The binder covers a patch on a UPF0033 domain-containing protein from Bacillota, where a short loop runs into a helix and another helical stretch lies alongside. Nonpolar side chains share this surface with several charged ones, most of them basic.

Target sequence: MEIDVRGLSCPIPVIRTKAAVEKGEKSLLIMGDTEVARENVAKYLKGAGFSIVDNGVENGVWCIKAEK

The starting binder is an antibody Fv: VH: EVKLVESGGGLVQPGGSRKLSCAASGFTFSSYLMAWVRQAPGKGPEWVAFIFDDGDGKYYADTVTGRFTISRENAKNTLYLEMSSLRSEDTAMYYCARIELLPDGDFLIDYWGQGTSVTVSS VL: DVVMTQTPLSLPVSLGDQASISCRSSQSLVDYNGNNYLHWYLQKPGQSPKLLIYKASNRASGVPDRFSGSGSGTDFTLKISRVEAEDLGVYFCSQTYHTLATFGGGTKLEIK

Folding the sequences together gives this model.
Amino acid sequence: MEIDVRGLSCPIPVIRTKAAVEKGEKSLLIMGDTEVARENVAKYLKGAGFSIVDNGVENGVWCIKAEK
Amino acid sequence: EVKLVESGGGLVQPGGSRKLSCAASGFTFSSYLMAWVRQAPGKGPEWVAFIFDDGDGKYYADTVTGRFTISRENAKNTLYLEMSSLRSEDTAMYYCARIELLPDGDFLIDYWGQGTSVTVSS
Amino acid sequence: DVVMTQTPLSLPVSLGDQASISCRSSQSLVDYNGNNYLHWYLQKPGQSPKLLIYKASNRASGVPDRFSGSGSGTDFTLKISRVEAEDLGVYFCSQTYHTLATFGGGTKLEIK
């Protein structure tokens, strides 16, 4: 599942990620543009039992790939 | 019937501290995200703090970050707000709010308590 | 920051009139799927706010069909087709797209 949280502020990015996890999604690709959101999303996913497969930044856009 | 009852407000001096409580009933408290929302006299509401259903995710508005702490005790169906370093601009009615998380990632503040008043004045 | 501006600040009406309240956002509230993250609340005197309309145009449970919401992006309108005494109070719009919530300053619906 792909989740685009660019332009959104705390706590919206992590709320959207939580909603996807609670629907039973086990493979996530999340894109955002604030470091606070990147940190919050990564922390939430680890606590929810996901492995962070990729976590990078290109041109001010971060992308997290996570799998459970 | 969903019921949210706030308590712990009152008059406090600038720089002081206050702990608010919200007793919840009529729903499975541990299944819901919760928030504190405040409303200064004559103004629109302003969100203050937000907490995940399991109590681990805690988030704050910039206006209160570092001064306020949200927490919950799911076994007691109770939401808390610890306020410190209070300022005159913190004077407001404080509401306990239930948040319903929607499957599409949206959310709603679907129930508000009756509020507890905090007045910060010398 | 997102600024929510409501007009008018006060709206005097007679019972049975149509009422129209405007809400403008300093930033767009529509996502890539066309969802508008704009909600309306009514706060009756001495009470807490209650949800009326969510996602610009959807009535909350138990809200009469005389209430309708419209608009997209930055400009939104709440209409009441026939005002009843129970509709009096302060109406707030709020956005949940950019932050947890940002509310407008309110529109007071009152008897002429």
């Amino acid at each position: 599942m792909e989740i685009d949280v660019r332009g959104l502020s705390c706590p919206i990015p992590v709320i959207r990620t939580k909603a996807a996890v609670e629907k039973g999604e086990k493979s996530l690709l999340i894109m955002g543009d604030t470091e606070v959101a990147r940190e919050n999303v990564a922390k939430y996913l680890k606590g929810a039992g996901f492995s962070i497969v990729d976590n990078g930044v290109e041109n001010g856009v971060w992308c997290i790939k996570a799998e459970k | 019937e969903v019921k949210l009852v706030e308590s712990g407000g009152g008059l406090v001096q600038p720089g002081g501290s206050r702990k608010l409580s919200c007793a919840a009933s009529g729903f499975t408290f541990s299944s819901y995200l919760m928030a504190w929302v405040r409303q200064a006299p004559g103004k629109g509401p302003e969100w203050v703090a937000f907490i995940f259903d399991d109590g681990d995710g805690k988030y704050y508005a910039d206006t209160v970050t570092g001064r306020f702490t949200i927490s919950r005790e799911n076994a007691k169906n109770t939401l808390y707000l610890e306020m410190s370093s209070l300022r005159s601009e913190d004077t407001a009615m404080y509401y306990c709010a239930r948040i319903e998380l929607l499957p599409d990632g949206d959310f709603l503040i679907d129930y508000w308590g009756q509020g507890t008043s905090v007045t910060v004045s010398s | 920051d997102v600024v929510m501006t409501q007009t008018p600040l006060s709206l005097p009406v007679s019972l049975g009139d149509q009422a129209s309240i405007s809400c403008r956002s300093s930033q767009s509230l529509v996502d890539y799927n066309g969802n508008n993250y704009l909600h309306w609340y009514l706060q009756k005197p001495g009470q807490s706010p209650k949800l009326l309309i969510y996602k610009a145009s959807n009535r909350a449970s138990g809200v009469p069909d005389r209430f309708s919401g419209s608009g997209s992006g930055t400009d939104f309108t709440l209409k009441i087709s026939r005002v009843e005494a129970e509709d009096l109070g302060v109406y707030f719009c709020s956005q949940t797209y950019h932050t947890l919530a940002t509310f407008g300053g309110g529109t007071k619906l009152e008897i002429k």

Numbering runs sequentially along each chain and follows no antibody scheme. All structures here are computed models, so every effect on binding is a prediction, not a measurement.

At the outset, heavy-chain Trp47, Phe50 and Tyr59 gather with light-chain Leu100 around the target's loop residue Pro11. Light-chain Tyr97 and His98 meet target Leu8 and Ser9. Along the target helix, heavy-chain Phe107 rests on Ile12 and Ile15, heavy-chain Phe52 on Val14 and Lys18, and heavy-chain Leu101 on Lys18 and Ala19. Heavy-chain Asp53 forms a salt bridge with that same lysine. Each mutant is built from and compared with the baseline, meaning the best design so far.

The first mutant changes heavy-chain Phe52 to Pro in CDR-H2, heavy-chain Phe107 to Ile in CDR-H3 and light-chain Tyr37 to Arg in CDR-L1. The predicted effect is strongly negative. In the baseline, both phenylalanines lie against the target helix, and the tyrosine grazes target Arg16. The mutant cannot be placed reliably, so its contacts are unknown. Lost aromatic packing, proline's backbone constraint or repulsion between arginines could each contribute.

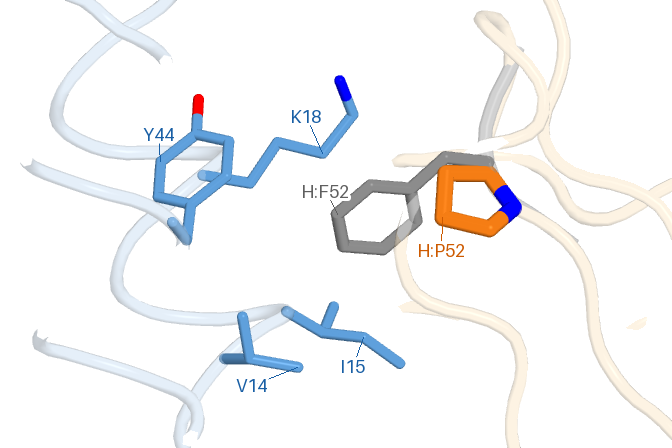
Heavy-chain Phe52 to Pro is laid onto the baseline pose, with the old side chain gray, the new one orange and target Val14, Ile15, Lys18 and Tyr44 blue. In every panel, a dashed line is a polar contact in that particular model; the discussion ignores those that don't recur across predictions.

Combining heavy-chain Phe50 to Met and Phe52 to Thr in CDR-H2 with Asp106 to Ser in CDR-H3 also gives a strongly negative prediction. The original rings cover a stretch from target Pro11 to Lys18, whereas the aspartate only brushes target Arg16. No dependable binding position emerges, and the edits cannot be judged separately.

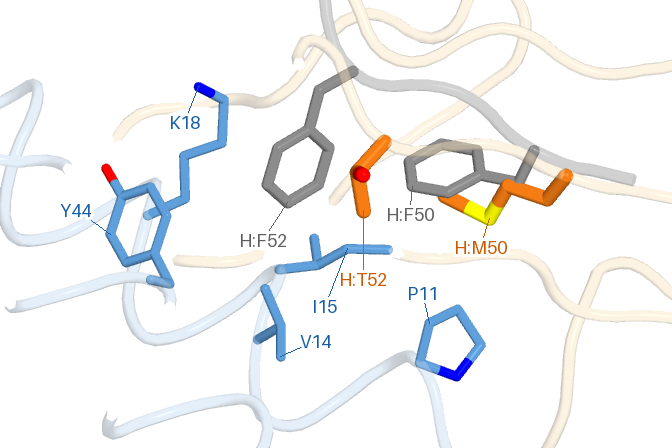
Heavy-chain Phe50 to Met and Phe52 to Thr appear with target Pro11, Val14, Ile15, Lys18 and Tyr44.

With heavy-chain Phe52 to Val alone, the predicted effect is strongly negative. Phenylalanine spans target Val14, Lys18 and Tyr44, while the valine mutant's placement is uncertain. Valine is still hydrophobic, so the site probably needs the reach and broad face of the ring.

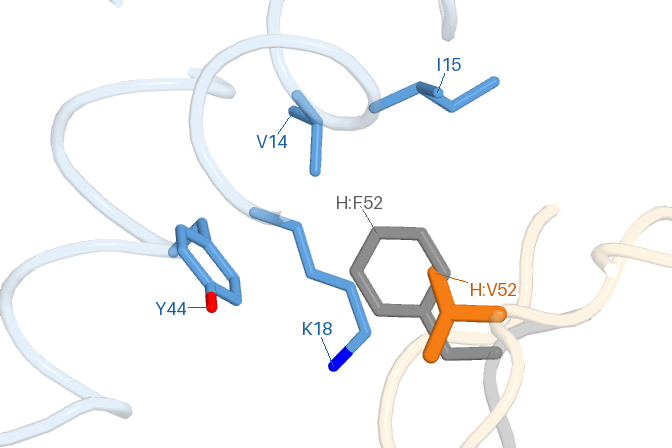
Heavy-chain Phe52 to Val is shown among target Val14, Ile15, Lys18 and Tyr44.

Elsewhere in CDR-H2, heavy-chain Tyr59 to Leu has a large negative predicted effect. The tyrosine lies across target Cys10, Pro11, Val14 and Asn40, where loop and helices meet. The leucine mutant yields no trustworthy complex, suggesting that a branched side chain is a poor substitute for a flat ring against proline.

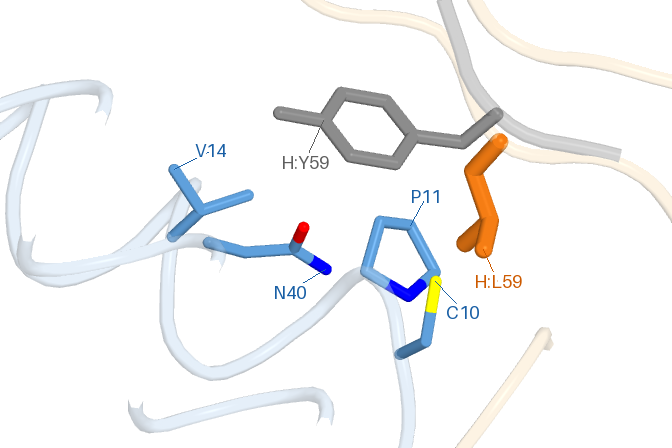
Heavy-chain Tyr59 to Leu is overlaid on the baseline pose beside target Cys10, Pro11, Val14 and Asn40.

The next mutant carries heavy-chain Phe52 to Tyr, Tyr59 to Gly and, in CDR-H3, Pro103 to Ala. Its predicted effect is strongly negative. The proline makes only glancing contact with target Lys23 in the baseline, and the new contacts cannot be read with confidence. Deleting the side chain at position 59 is a plausible cause, given the leucine result, but is not isolated here.

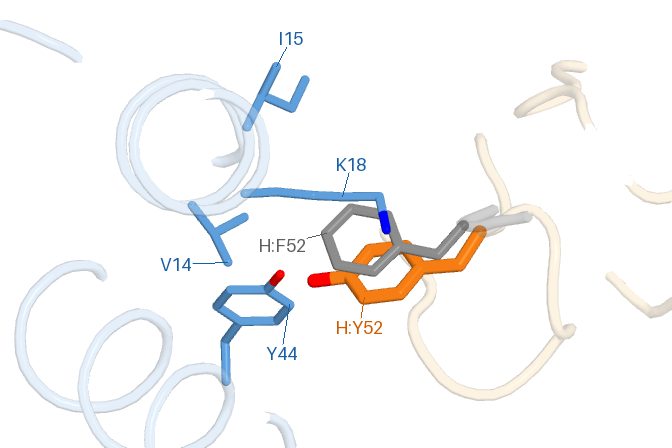
Heavy-chain Phe52 to Tyr is superimposed on the baseline pose with target Val14, Ile15, Lys18 and Tyr44.

Pairing heavy-chain Phe52 to Tyr with Gly105 to Leu in CDR-H3 gives a negative prediction. The glycine hydrogen-bonds through its backbone to target Arg16, and the mutant again lacks a reliable placement. Leucine may crowd the loop or restrict its shape, though the added hydroxyl at position 52 could also be responsible.

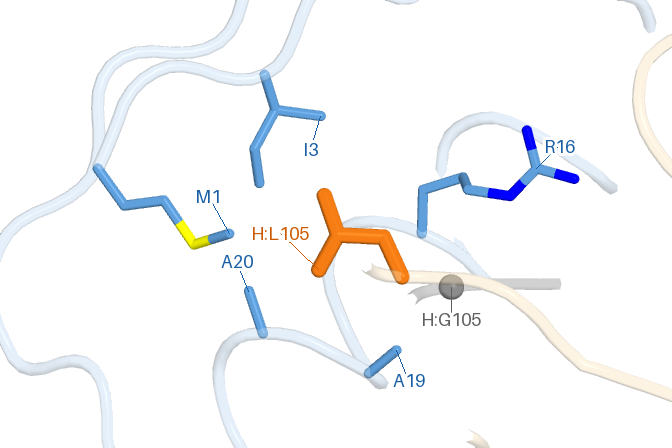
Heavy-chain Gly105 to Leu is drawn with target Met1, Ile3, Arg16, Ala19 and Ala20.

For heavy-chain Phe50 to Ile, the predicted effect is positive. Phenylalanine presses against target Pro11 and Ile15, which isoleucine only skims, but heavy-chain Phe52 now reaches Ile15 too. The edit may let this neighboring ring settle better, so a residue can lose contact while the whole interface gains. Ile50 enters the baseline.

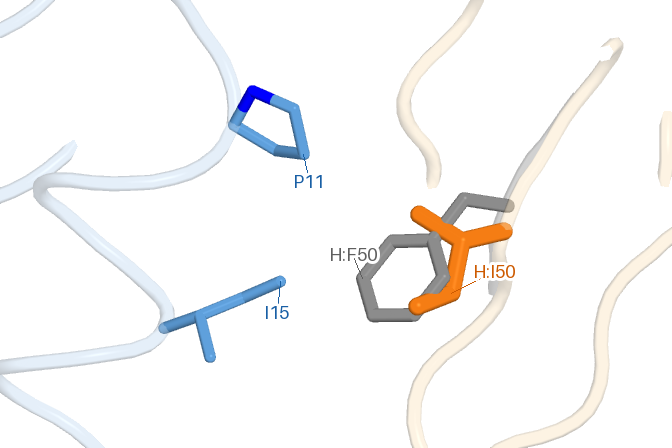
Heavy-chain Phe50 to Ile is seen beside target Pro11 and Ile15.

In CDR-L3, light-chain Leu100 to Lys comes out strongly negative in the prediction. Leucine sits against target Pro11, whereas lysine finds no lasting partner. The backbone hydrogen bond between light-chain His98 and target Ser9 also disappears. A charge at this nonpolar spot appears to unsettle the pairing of the two loops.

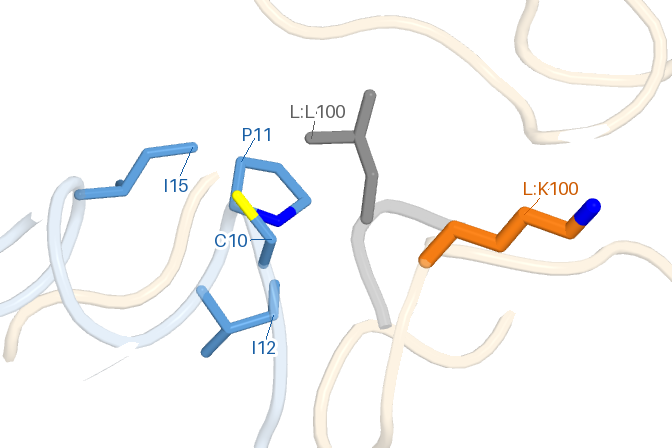
Light-chain Leu100 to Lys appears with target Cys10, Pro11, Ile12 and Ile15.

Heavy-chain Gly57 to Asn in CDR-H2 and light-chain His98 to Tyr in CDR-L3 together have a positive predicted effect. The asparagine lightly touches target Tyr44, where glycine had no stable contact. The tyrosine keeps the backbone bond to target Ser9 and adds packing on Leu8. Heavy-chain Ile50 and Tyr59 also settle against target Pro11 and Asn40, respectively. Broader coverage may explain the gain, though neither edit can claim it alone. Both are carried forward.

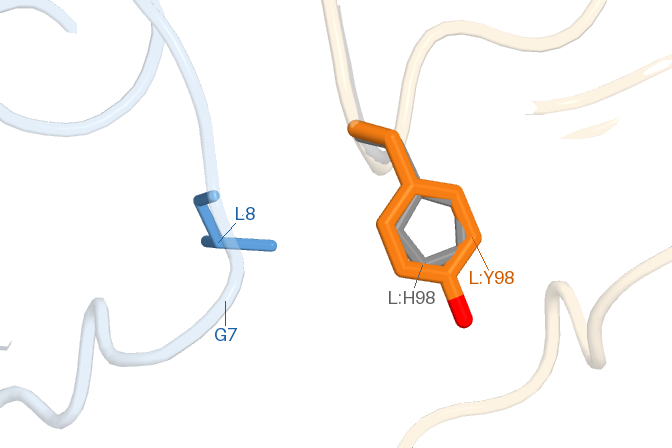
Light-chain His98 to Tyr is shown next to target Gly7 and Leu8.

Changing heavy-chain Leu33 to Tyr in CDR-H1 has a negative predicted effect. Both side chains lie against target Lys18, and tyrosine adds a hydrogen bond to it. A salt bridge also forms between heavy-chain Asp104 and target Lys23. However, heavy-chain Leu101 comes away from target Lys18 and Ala19, so the bulkier ring may displace packing worth more than the new polar contacts.

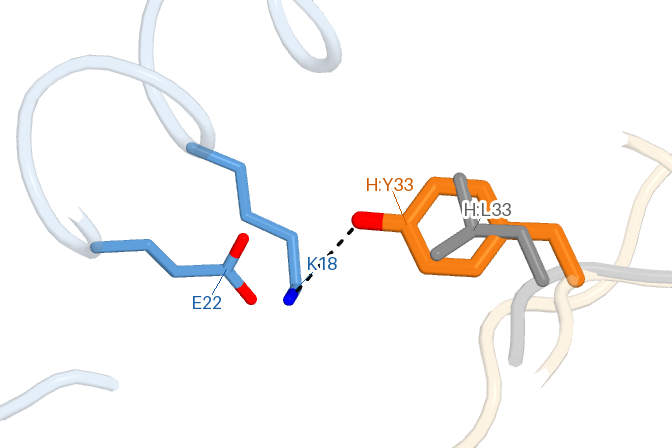
Heavy-chain Leu33 to Tyr is drawn beside target Lys18 and Glu22.

When heavy-chain Phe52 to Ile accompanies Phe107 to Met, the prediction is negative. Position 52 keeps target Ile15 and Lys18 but gives up Val14 and Tyr44, while position 107 keeps target Ile15 but loses Ile12. Light-chain Tyr37 also stops packing against target Arg16. Thinner hydrophobic coverage is the likely cost.

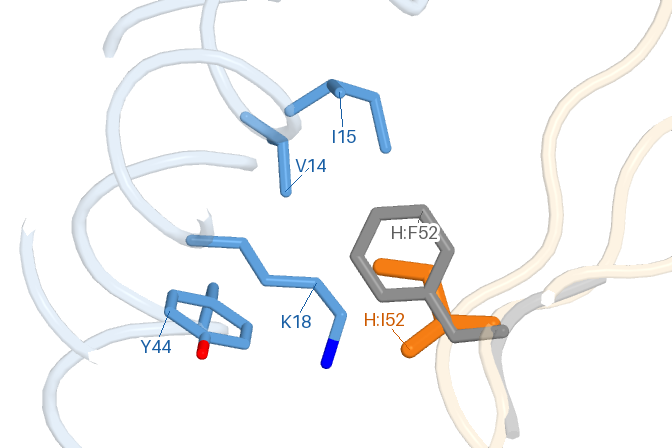
Heavy-chain Phe52 to Ile sits among target Val14, Ile15, Lys18 and Tyr44.

A mutant with heavy-chain Leu33 to Ala and, in CDR-H2, Asp53 to Ser is predicted to be about neutral, and the baseline stays. Neither small side chain holds onto the target, so the leucine's packing and the aspartate's salt bridge at target Lys18 are gone. So is the aspartate's close approach to the like-charged target Glu22, and heavy-chain Leu101 shifts from target Ala19 to Ile15. These losses and gains may roughly cancel.

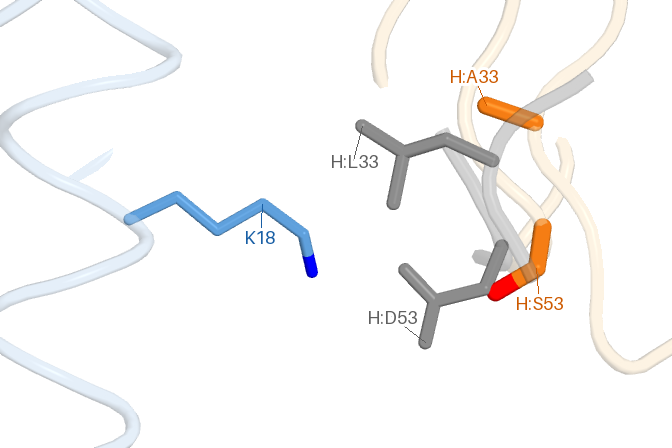
Heavy-chain Asp53 to Ser and Leu33 to Ala appear with target Lys18.

Another mutant joins heavy-chain Leu33 to Asp, Ile50 to Tyr and Phe107 to Ile, and the predicted effect is positive. Aspartate replaces packing on target Lys18 with a salt bridge. Position 50 moves its contact from target Pro11 to Ile15, while position 107 retains target Ile15 and releases Ile12. Target Arg16 loses its packing with light-chain Tyr37 but gains a backbone hydrogen bond from light-chain Tyr97. Charge pairing is an appealing explanation, but the credit belongs to the set, and all three edits join the baseline.

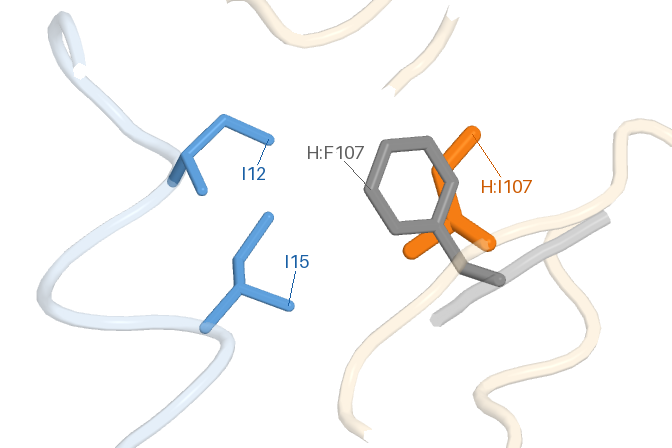
Heavy-chain Phe107 to Ile is shown against target Ile12 and Ile15.

Heavy-chain Ile107 to Pro leaves the prediction essentially unchanged. Proline meets target Ile12 as well as Ile15, and some packing is added elsewhere, while heavy-chain Pro103 leaves target Lys23. The position seems to accept different nonpolar shapes. The baseline keeps isoleucine.

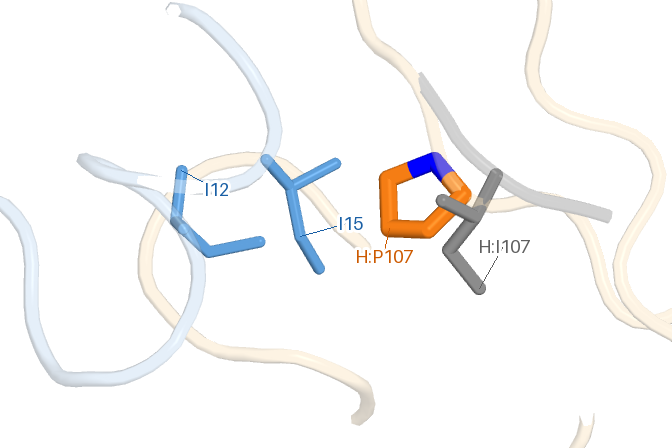
Heavy-chain Ile107 to Pro is drawn with target Ile12 and Ile15.

For heavy-chain Phe52 to Asp with Leu102 to Val in CDR-H3, the predicted effect is strongly negative. The ring's contacts with target Val14, Ile15, Lys18 and Tyr44 dwindle to a faint touch on Lys18, with no salt bridge. Position 102 loses only a marginal contact with target Ala19. Putting a charge on a largely hydrophobic patch is probably the greater problem, even with a lysine nearby.

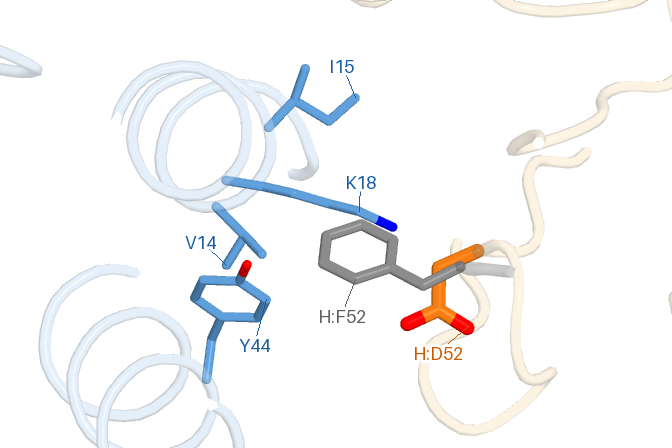
Heavy-chain Phe52 to Asp appears among target Val14, Ile15, Lys18 and Tyr44.

Heavy-chain Asp33 to Thr plus Leu101 to Tyr in CDR-H3 produces a large negative predicted effect. Tyrosine keeps the leucine's contacts with target Lys18 and Ala19 and adds Ile15, but threonine merely grazes Lys18. The backbone bond to target Arg16 passes from light-chain Tyr97 to heavy-chain Gly105. The missing salt bridge, a rearranged CDR-H3 or both may outweigh the extra packing.

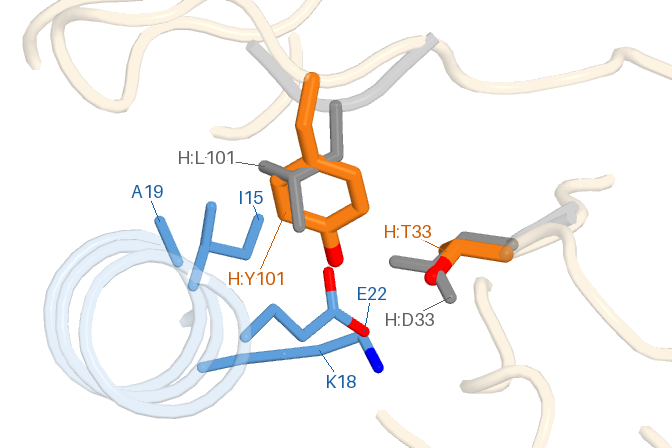
Heavy-chain Leu101 to Tyr and Asp33 to Thr are seen with target Ile15, Lys18, Ala19 and Glu22.

With heavy-chain Asp33 to Ser, heavy-chain Gly105 to Ser and light-chain Tyr37 to Trp, the prediction is strongly negative. The latter two positions only skim the target around Arg16, before and after. Position 33 loses its salt bridge, and heavy-chain Leu101 and Pro103 no longer rest on target Lys18, Ala19 and Lys23. New packing on the target loop apparently cannot make up for this retreat from the helix.

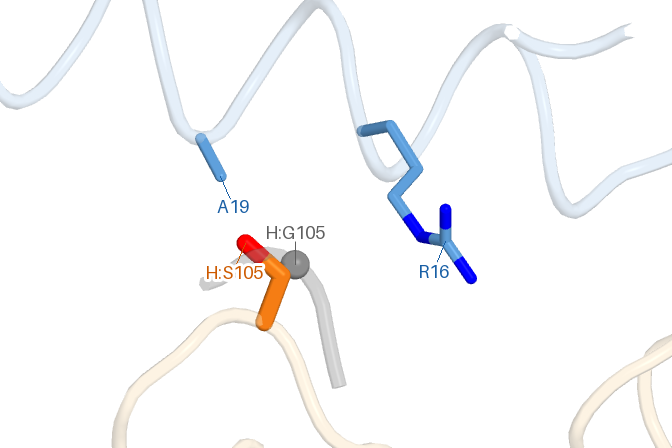
Heavy-chain Gly105 to Ser is shown near target Arg16 and Ala19.

The best design overall carries heavy-chain Leu33 to Asp, Phe50 to Tyr, Gly57 to Asn and Phe107 to Ile, together with light-chain His98 to Tyr. Relative to the start, the predicted effect is strongly positive, and the interface is modeled with confidence.

Its sequence is: VH: EVKLVESGGGLVQPGGSRKLSCAASGFTFSSYDMAWVRQAPGKGPEWVAYIFDDGDNKYYADTVTGRFTISRENAKNTLYLEMSSLRSEDTAMYYCARIELLPDGDILIDYWGQGTSVTVSS VL: DVVMTQTPLSLPVSLGDQASISCRSSQSLVDYNGNNYLHWYLQKPGQSPKLLIYKASNRASGVPDRFSGSGSGTDFTLKISRVEAEDLGVYFCSQTYYTLATFGGGTKLEIK

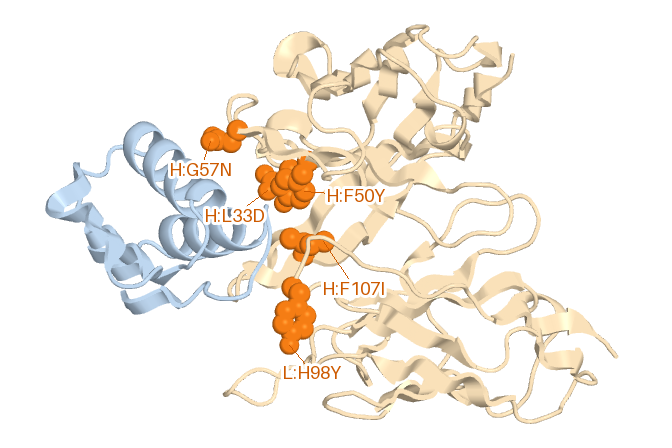
The whole final complex shows the target in pale blue and the binder in pale orange, with side chains that differ from the start as orange spheres.

Against this target, the predictions favor an aromatic core, with heavy-chain Phe52 across target Val14, Ile15, Lys18 and Tyr44, and heavy-chain Tyr59 over the junction of loop and helices. At the target loop, they favor nonpolar light-chain Leu100 against Pro11 and a backbone bond from light-chain position 98 to Ser9. Heavy-chain positions 50 and 107 allow more variety around target Ile15, with both aromatic and aliphatic residues appearing in improved designs.

Farther along the helix, the favored arrangement pairs target Lys18 with heavy-chain Asp33 and Asp53 while heavy-chain Leu101 stays packed, although the support for Asp33 comes only from combined edits. The predictions argue against replacing the rings at heavy-chain 52 and 59 with smaller side chains, placing charge at heavy-chain 52 or light-chain 100, and putting a bulky ring at heavy-chain 33, where an added hydrogen bond comes at the expense of neighboring packing.